# Fitting a minibinder to ribosome-binding factor A

A proline sits between two more prolines in a loop of ribosome-binding factor A from sulfur-oxidizing symbionts. That loop, with nearby strands and helices, forms the site for a 63-residue minibinder. None of these binders has been made or tested, so every structure and binding effect is a prediction.

Target sequence: MSDFKRSDRIGPAIQRLLSEFLPRLKMPPPGLVTFQEVRVASDLSHAKVYYTVLGAEVEDAQENLKHNAGSLRHMLSKEMKLRTVPELHFVHDATLEEGNRLQGLIEKAVESDRHADEQSPEETEDR

Starting binder: QFPYFYFGGLSDRNWRRAARELRRHGFSPRAIRVIRHLARRYRGRTVSERRLAEAILEYLRSQ

A model of the two together, with the target as the first chain:
């Protein structure tokens, strides 16, 4: 019996939940923070949470997220009802800075706005 | 795979500092104006990529 599909959804579920928890923290991180990917160990012992930050120092965001890791883990335990809730390890992903999604969204919108008078609809964003 | 954007630390109180950092990272004056608008509209909140794309277009068309 294969439970492969359920385990594939744990990482994305954690990614979404952690993103939604940030506004609820007593001292949320500085800057624009985006969780890009969550990689969960197969035994759920730990999860690597890859993030980017704009408009604030990476060191400040890292310190904040490390400080909040316990609170975030606690919120996960309440929402997911997992027997084992992974320890959270926040990792700044320097390789994603060049492909910053916000800058890409703005550039795409600028291109779409230039085509508004030509009635050329913009394609859907699937990234 | 489907990032959400949390707008923290980009409040009006900290904007001058944030804008300097964005300029150092190569953002154009237009992009910085868009980000300021988004930071004001979504202060302290998390926004999906799809919603954010819509908001950016709405703002650009209002300019």
């Amino acid at each position: 019996m294969s439970d492969f599909k359920r385990s594939d959804r744990i990482g994305p579920a954690i990614q979404r939940l952690l993103s939604e928890f940030l506004p609820r923290l007593k001292m949320p991180p500085p800057g624009l923070v985006t969780f890009q990917e969550v990689r969960v160990a197969s035994d759920l012992s730990h999860a690597k949470v890859y993030y980017t930050v704009l408009g604030a120092e990476v060191e400040d965001a890292q310190e904040n997220l490390k400080h909040n890791a316990g609170s975030l883990r606690h919120m996960l335990s309440k929402e997911m009802k997992l027997r084992t809730v992974p320890e959270l390890h926040f990792v700044h992903d320097a390789t994603l800075e060049e492909g910053n999604r916000l800058q890409g969204l703005i550039e795409k919108a600028v291109e779409s706005d230039r085509h508004a008078d030509e009635q050329s609809p913009e394609e859907t964003e699937d990234r | 795979q489907f990032p959400y954007f949390y707008f923290g630390g980009l409040s009006d109180r900290n904007w001058r500092r944030a804008a300097r950092e964005l300029r150092r990272h190569g953002f154009s004056p237009r992009a910085i104006r868009v980000i300021r608008h988004l930071a004001r509209r979504y202060r302290g909140r998390t926004v999906s990529e799809r919603r954010l794309a819509e908001a950016i277009l709405e703002y650009l068309r209002s300019q």

Each mutant carries one or more swaps in the binder and is compared with the working design, the best one so far.

## 1. What does Pro3Tyr/Leu10Phe do?

It gives a better predicted binder, and both loop swaps carry forward. Tyr3 keeps the proline's contacts with the target's Thr34 and Arg101 and also reaches Gln36. Phe10 rests on target Gly55, whereas the leucine lay against Gly31 and Leu32. The larger rings may cover more surface, but neither can be credited alone.

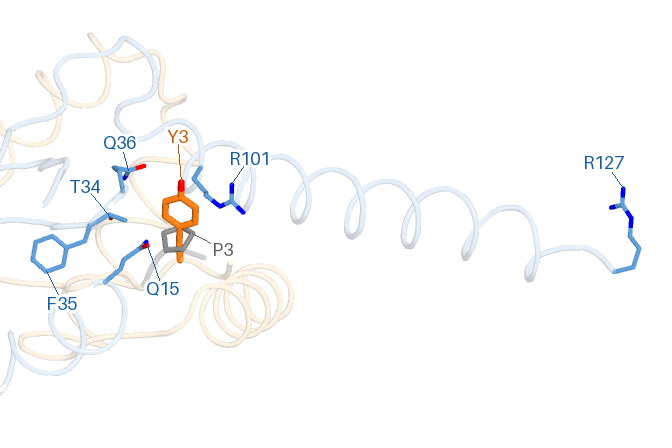
Pro3Tyr, with the old side chain gray, the new one orange, and target residues including Thr34, Gln36 and Arg101 blue. Only one of the repeated predictions is pictured each time, with dashes for its possible hydrogen bonds; the text follows the consensus of the predictions, so the two can differ.

## 2. How does Phe5Asp/Arg30Gln fare?

This mutant is a far poorer predicted binder and docks differently. Phe5, on the binder's first strand, nestles among the target's Leu32, Arg101, Leu102 and Leu105, while aspartate only grazes Glu98. In the binder's second helix, position 30 loses target Val110. A charge probably suits the leucine-rich patch badly, though either swap could contribute.

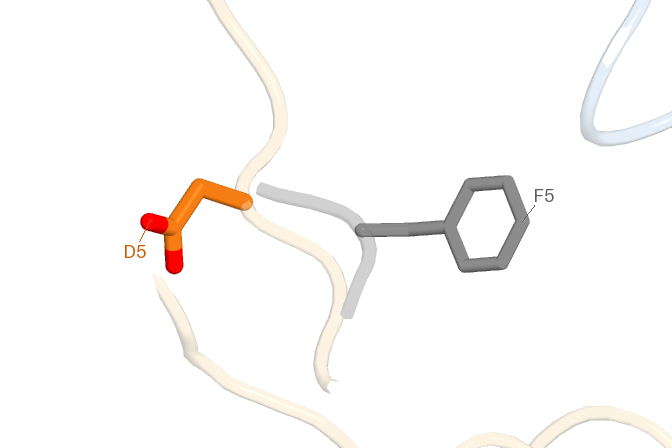
Phe5Asp, with the old binder laid onto the new pose.

## 3. What comes of Tyr4Pro/Ile56Leu?

The result is a much poorer predicted binder. Position 4 keeps target Ser19 but loses Arg16, and position 56, in the third helix, keeps target Leu105 and Ile106 but loses Ala109. Proline lacks a backbone NH and may distort the first strand, although its effect is not isolated.

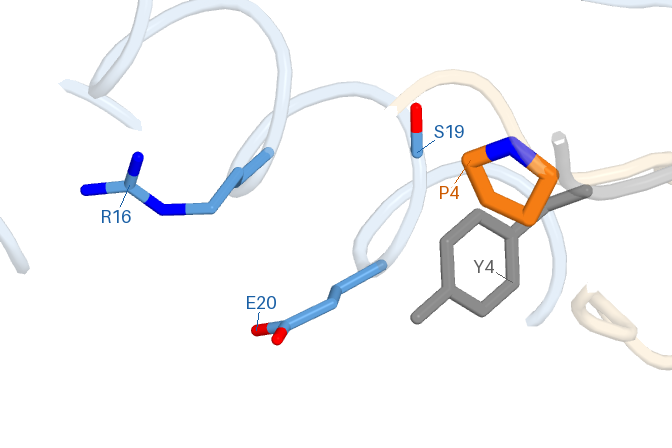
Tyr4Pro beside target Arg16, Ser19 and Glu20.

## 4. What happens with Phe7Thr?

This swap alone makes a far poorer predicted binder. Threonine still touches target Leu32, but the binder's Gly8 loses its backbone hydrogen bond to target Gly31, and its Phe5 loses target Leu102 and Leu105. The ring at position 7 seems to help seat the whole strand.

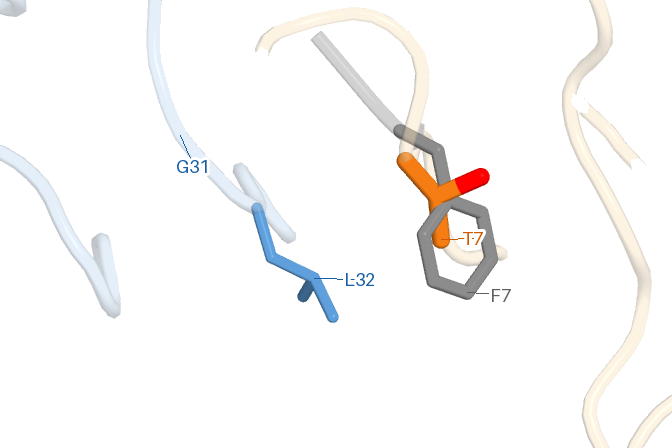
Phe7Thr next to target Gly31 and Leu32.

## 5. Where does Tyr6Ile lead?

It leads to a far poorer predicted binder, one that cannot be placed reliably on the target. Tyr6 lies among the target's Leu22, Pro23, Pro28, Pro29 and Val33, and its backbone hydrogen-bonds to that of Val33. Aromatic rings stack well against prolines, a fit that branched isoleucine probably cannot copy.

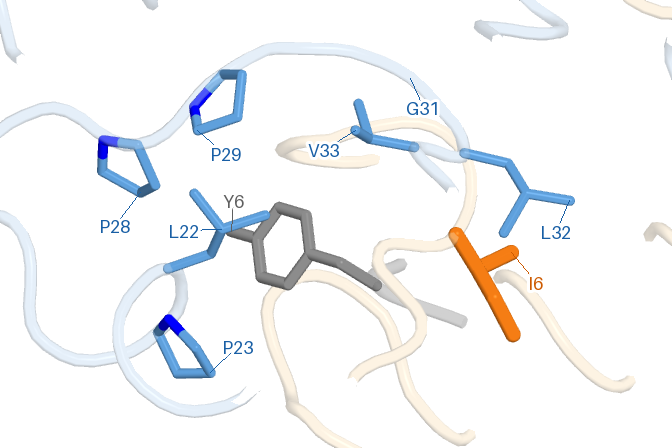
Tyr6Ile laid onto the earlier pose, among target residues including Leu22, Pro23, Pro28, Pro29 and Val33.

## 6. What is the effect of Phe10Asn?

The mutant is a much poorer predicted binder. Phenylalanine's contact with target Gly55 disappears, and asparagine finds no lasting partner. The binder shifts, its Tyr3 leaving target Gln36 and Arg101. A hydrophobic side chain may be needed to settle this loop.

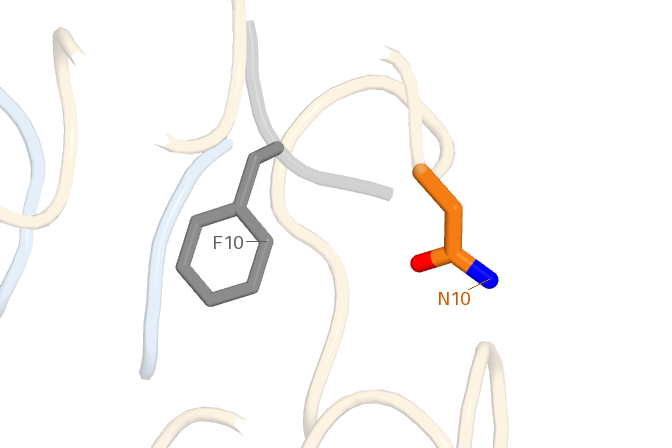
Phe10Asn, with the old binder superimposed on the new pose.

## 7. How does Leu52Phe compare?

It is about as good a predicted binder, so leucine stays. From the third helix, the ring presses against the target's Leu102 and Leu105, which leucine only brushes. The closer contact brings no evident benefit.

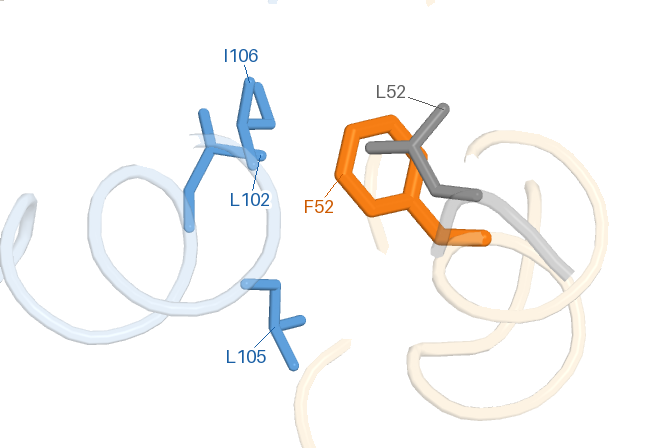
Leu52Phe facing target Leu102, Leu105 and Ile106.

## 8. What does Tyr6Asn/Arg45Ile do?

The pair yields a poorer predicted binder. Asn6 retains target Leu22 and Pro23 but gives up Pro28, Pro29 and Val33, including the backbone hydrogen bond. Position 45, on the second strand, skims target Pro23 either way, making the lost ring the likelier cause.

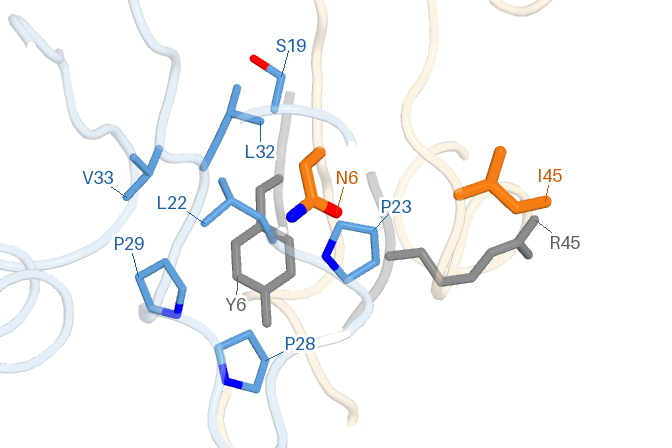
Tyr6Asn/Arg45Ile with target residues including Leu22, Pro23, Pro29 and Val33.

## 9. What follows from Tyr6Phe/Ser11Trp?

A poorer predicted binder results. Phe6 holds none of tyrosine's contacts steadily, while Trp11, replacing a loop serine with no regular partner, meets target Thr95 and hydrogen-bonds to Glu98. The missing hydroxyl may matter, or tryptophan may pull the binder out of place.

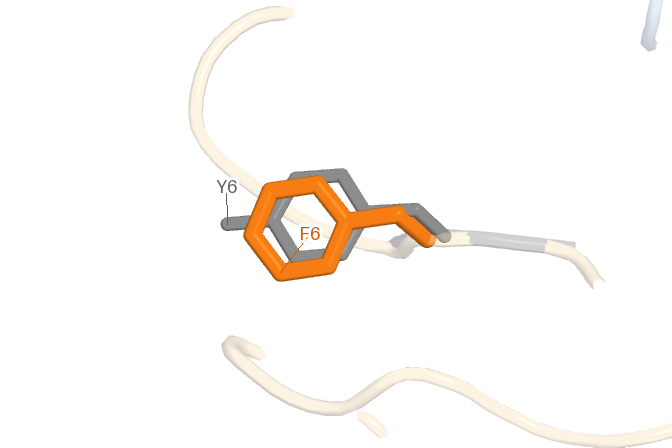
Tyr6Phe, with the old binder overlaid on the new pose.

## 10. How does Glu21Asn fare?

It is a far better predicted binder and becomes the working design. Glutamate, in the first helix, hydrogen-bonds to the backbone of target Gly55. Asparagine bonds to the backbones of both Gly55 and Ala56 and lies against Gly55. The salt bridge to target Glu57 also passes from the binder's Arg17 to its Arg24.

A neutral amide can both donate and accept hydrogen bonds, which plausibly suits this target loop. Removing a negative charge near Glu57 may help too.

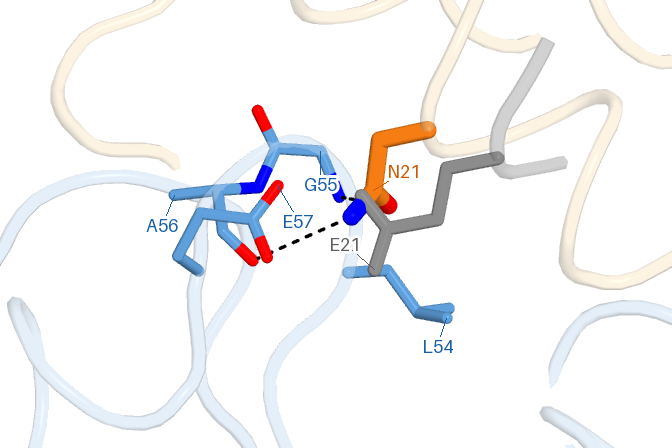
Glu21Asn beside target Leu54, Gly55, Ala56 and Glu57.

## 11. What does Tyr6Asn do by itself?

It makes a far poorer predicted binder. Target Pro28, Pro29 and Val33 again lose contact with position 6, and the backbone bond to target Gly31 slips from the binder's Gly8 to Gly9. This time the loss belongs to position 6 alone, probably because asparagine is too small and polar for the pocket.

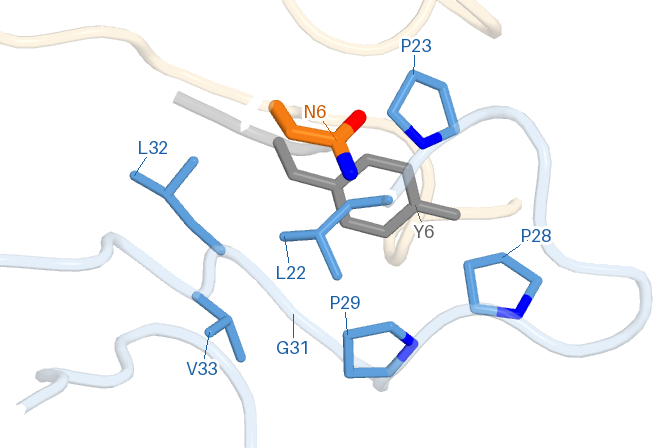
Tyr6Asn among target residues including Pro23, Pro28, Pro29 and Val33.

## 12. What happens with Ala18Val?

The mutant is a comparable predicted binder and is not kept. Alanine, in the first helix, sits against target Gly55, while valine makes only glancing contact despite its extra bulk.

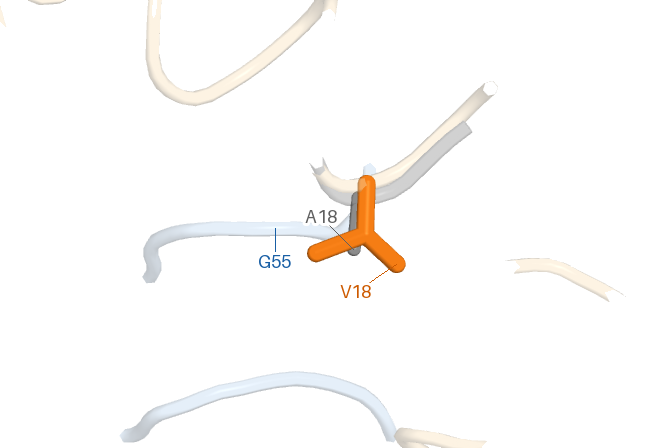
Ala18Val near target Gly55.

## 13. Where does Phe27Arg/Arg30Gln lead?

Together the swaps produce a poorer predicted binder. The binder's Phe27, in a loop, contacts target Leu54, Leu102 and Gln103. Arginine hydrogen-bonds to Gln103 but abandons both leucines. Since Gln30 preserves the contact with target Val110, lost hydrophobic packing at position 27 is the likelier explanation.

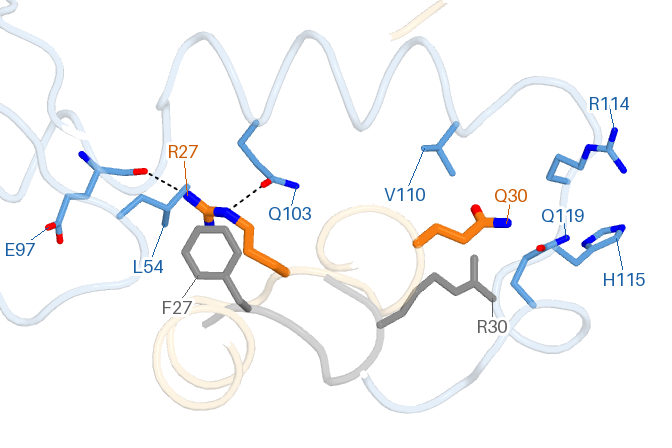
Phe27Arg/Arg30Gln with target residues including Leu54, Gln103 and Val110.

## 14. What comes of Phe10Leu/Leu57Glu?

As a predicted binder it is roughly level, and neither swap is adopted. Leu10 touches target Gly31, Leu32 and Gly55, just as Phe10 now does. In the third helix, Glu57 scarcely reaches target Ala109, where leucine rested. Restoring Leu10 at no apparent cost hints that Tyr3 drove the first mutant's gain, though the other changes leave this uncertain.

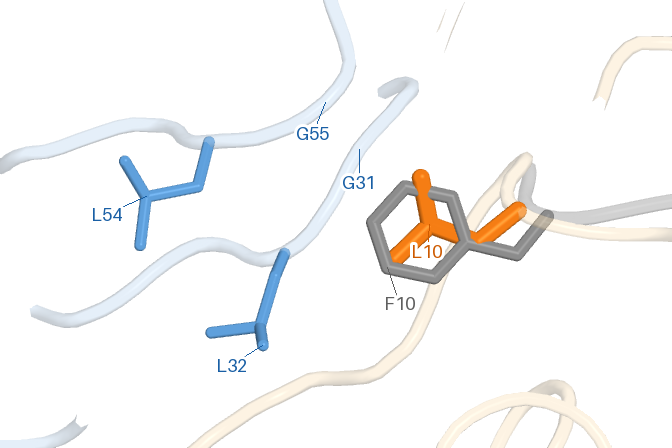
Phe10Leu beside target Gly31, Leu32, Leu54 and Gly55.

## 15. How does Tyr4His compare?

It is a similar predicted binder, so tyrosine remains. Histidine lies against the same target residues, Arg16 and Ser19, suggesting that a smaller ring is enough here.

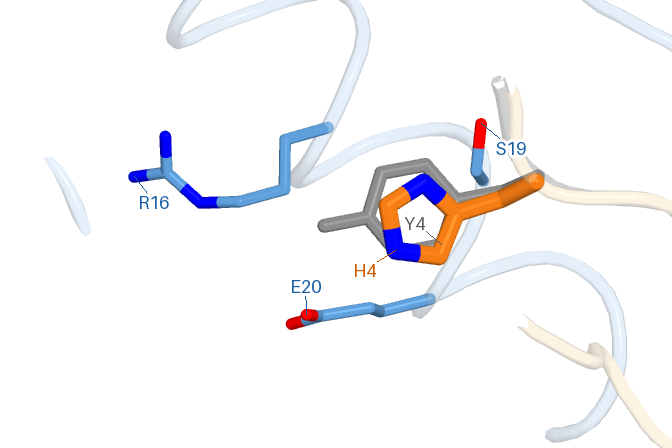
Tyr4His next to target Arg16, Ser19 and Glu20.

## 16. What is the effect of Phe5Tyr/Gly9His?

The mutant is neither a clearly better nor a clearly poorer predicted binder, and the working design stands. Tyr5 keeps target Leu32 and Leu105 but loses Arg101. Position 9 only brushes the target's proline-rich loop with either residue. Keeping a ring at position 5 probably preserves the important packing.

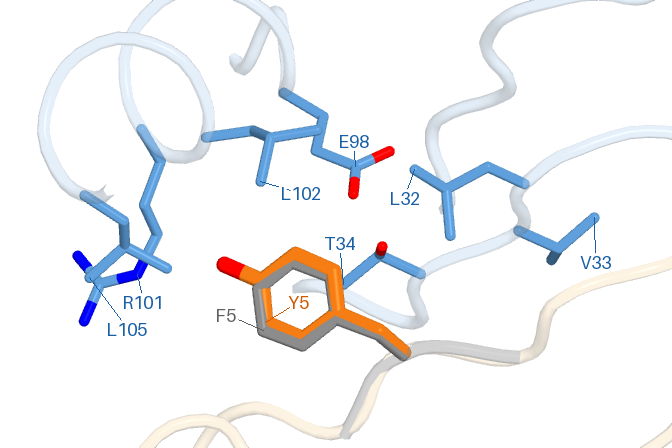
Phe5Tyr among target residues including Leu32, Arg101 and Leu105.

## What does this target want?

The best design carries Pro3Tyr/Leu10Phe/Glu21Asn. It is a far better predicted binder than the start, with a confidently modelled interface.

Final binder: QFYYFYFGGFSDRNWRRAARNLRRHGFSPRAIRVIRHLARRYRGRTVSERRLAEAILEYLRSQ

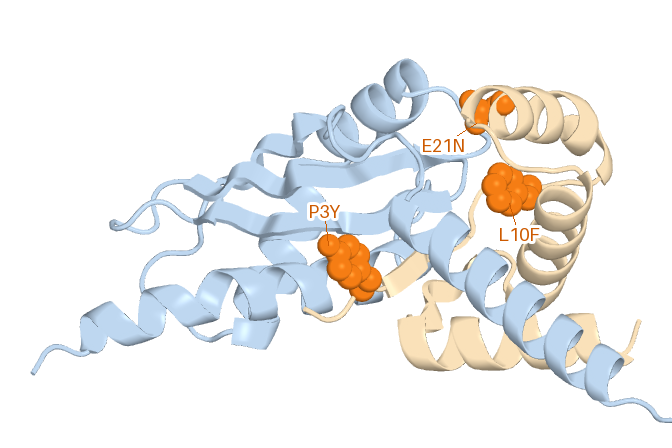
The final complex, with the target pale blue, the binder pale orange and the side chains from Pro3Tyr/Leu10Phe/Glu21Asn as orange spheres.

The predictions favor an aromatic first strand on the binder. The clearest cases are Tyr6, in the target's proline-lined pocket and backbone-paired with Val33, and Phe7 against target Leu32. Rings also appear to suit binder positions 3 to 5, with histidine tolerated at 4 and tyrosine at 5.

Around target Gly55, they favor phenylalanine or leucine at binder position 10 and a neutral, hydrogen-bonding asparagine at 21. The target helix running through Leu102 to Val110 is met largely by hydrophobic binder residues, including Phe27, Ile35, Ile56 and Leu60, though their separate contributions are unresolved.

Extra bulk at binder positions 18 and 52 brings no predicted gain. The predictions argue against small polar residues at 6, 7 and 10, isoleucine at 6 and glutamate at 21. More tentatively, since these swaps come paired with others, they also disfavor proline at 4, aspartate at 5 and arginine at 27.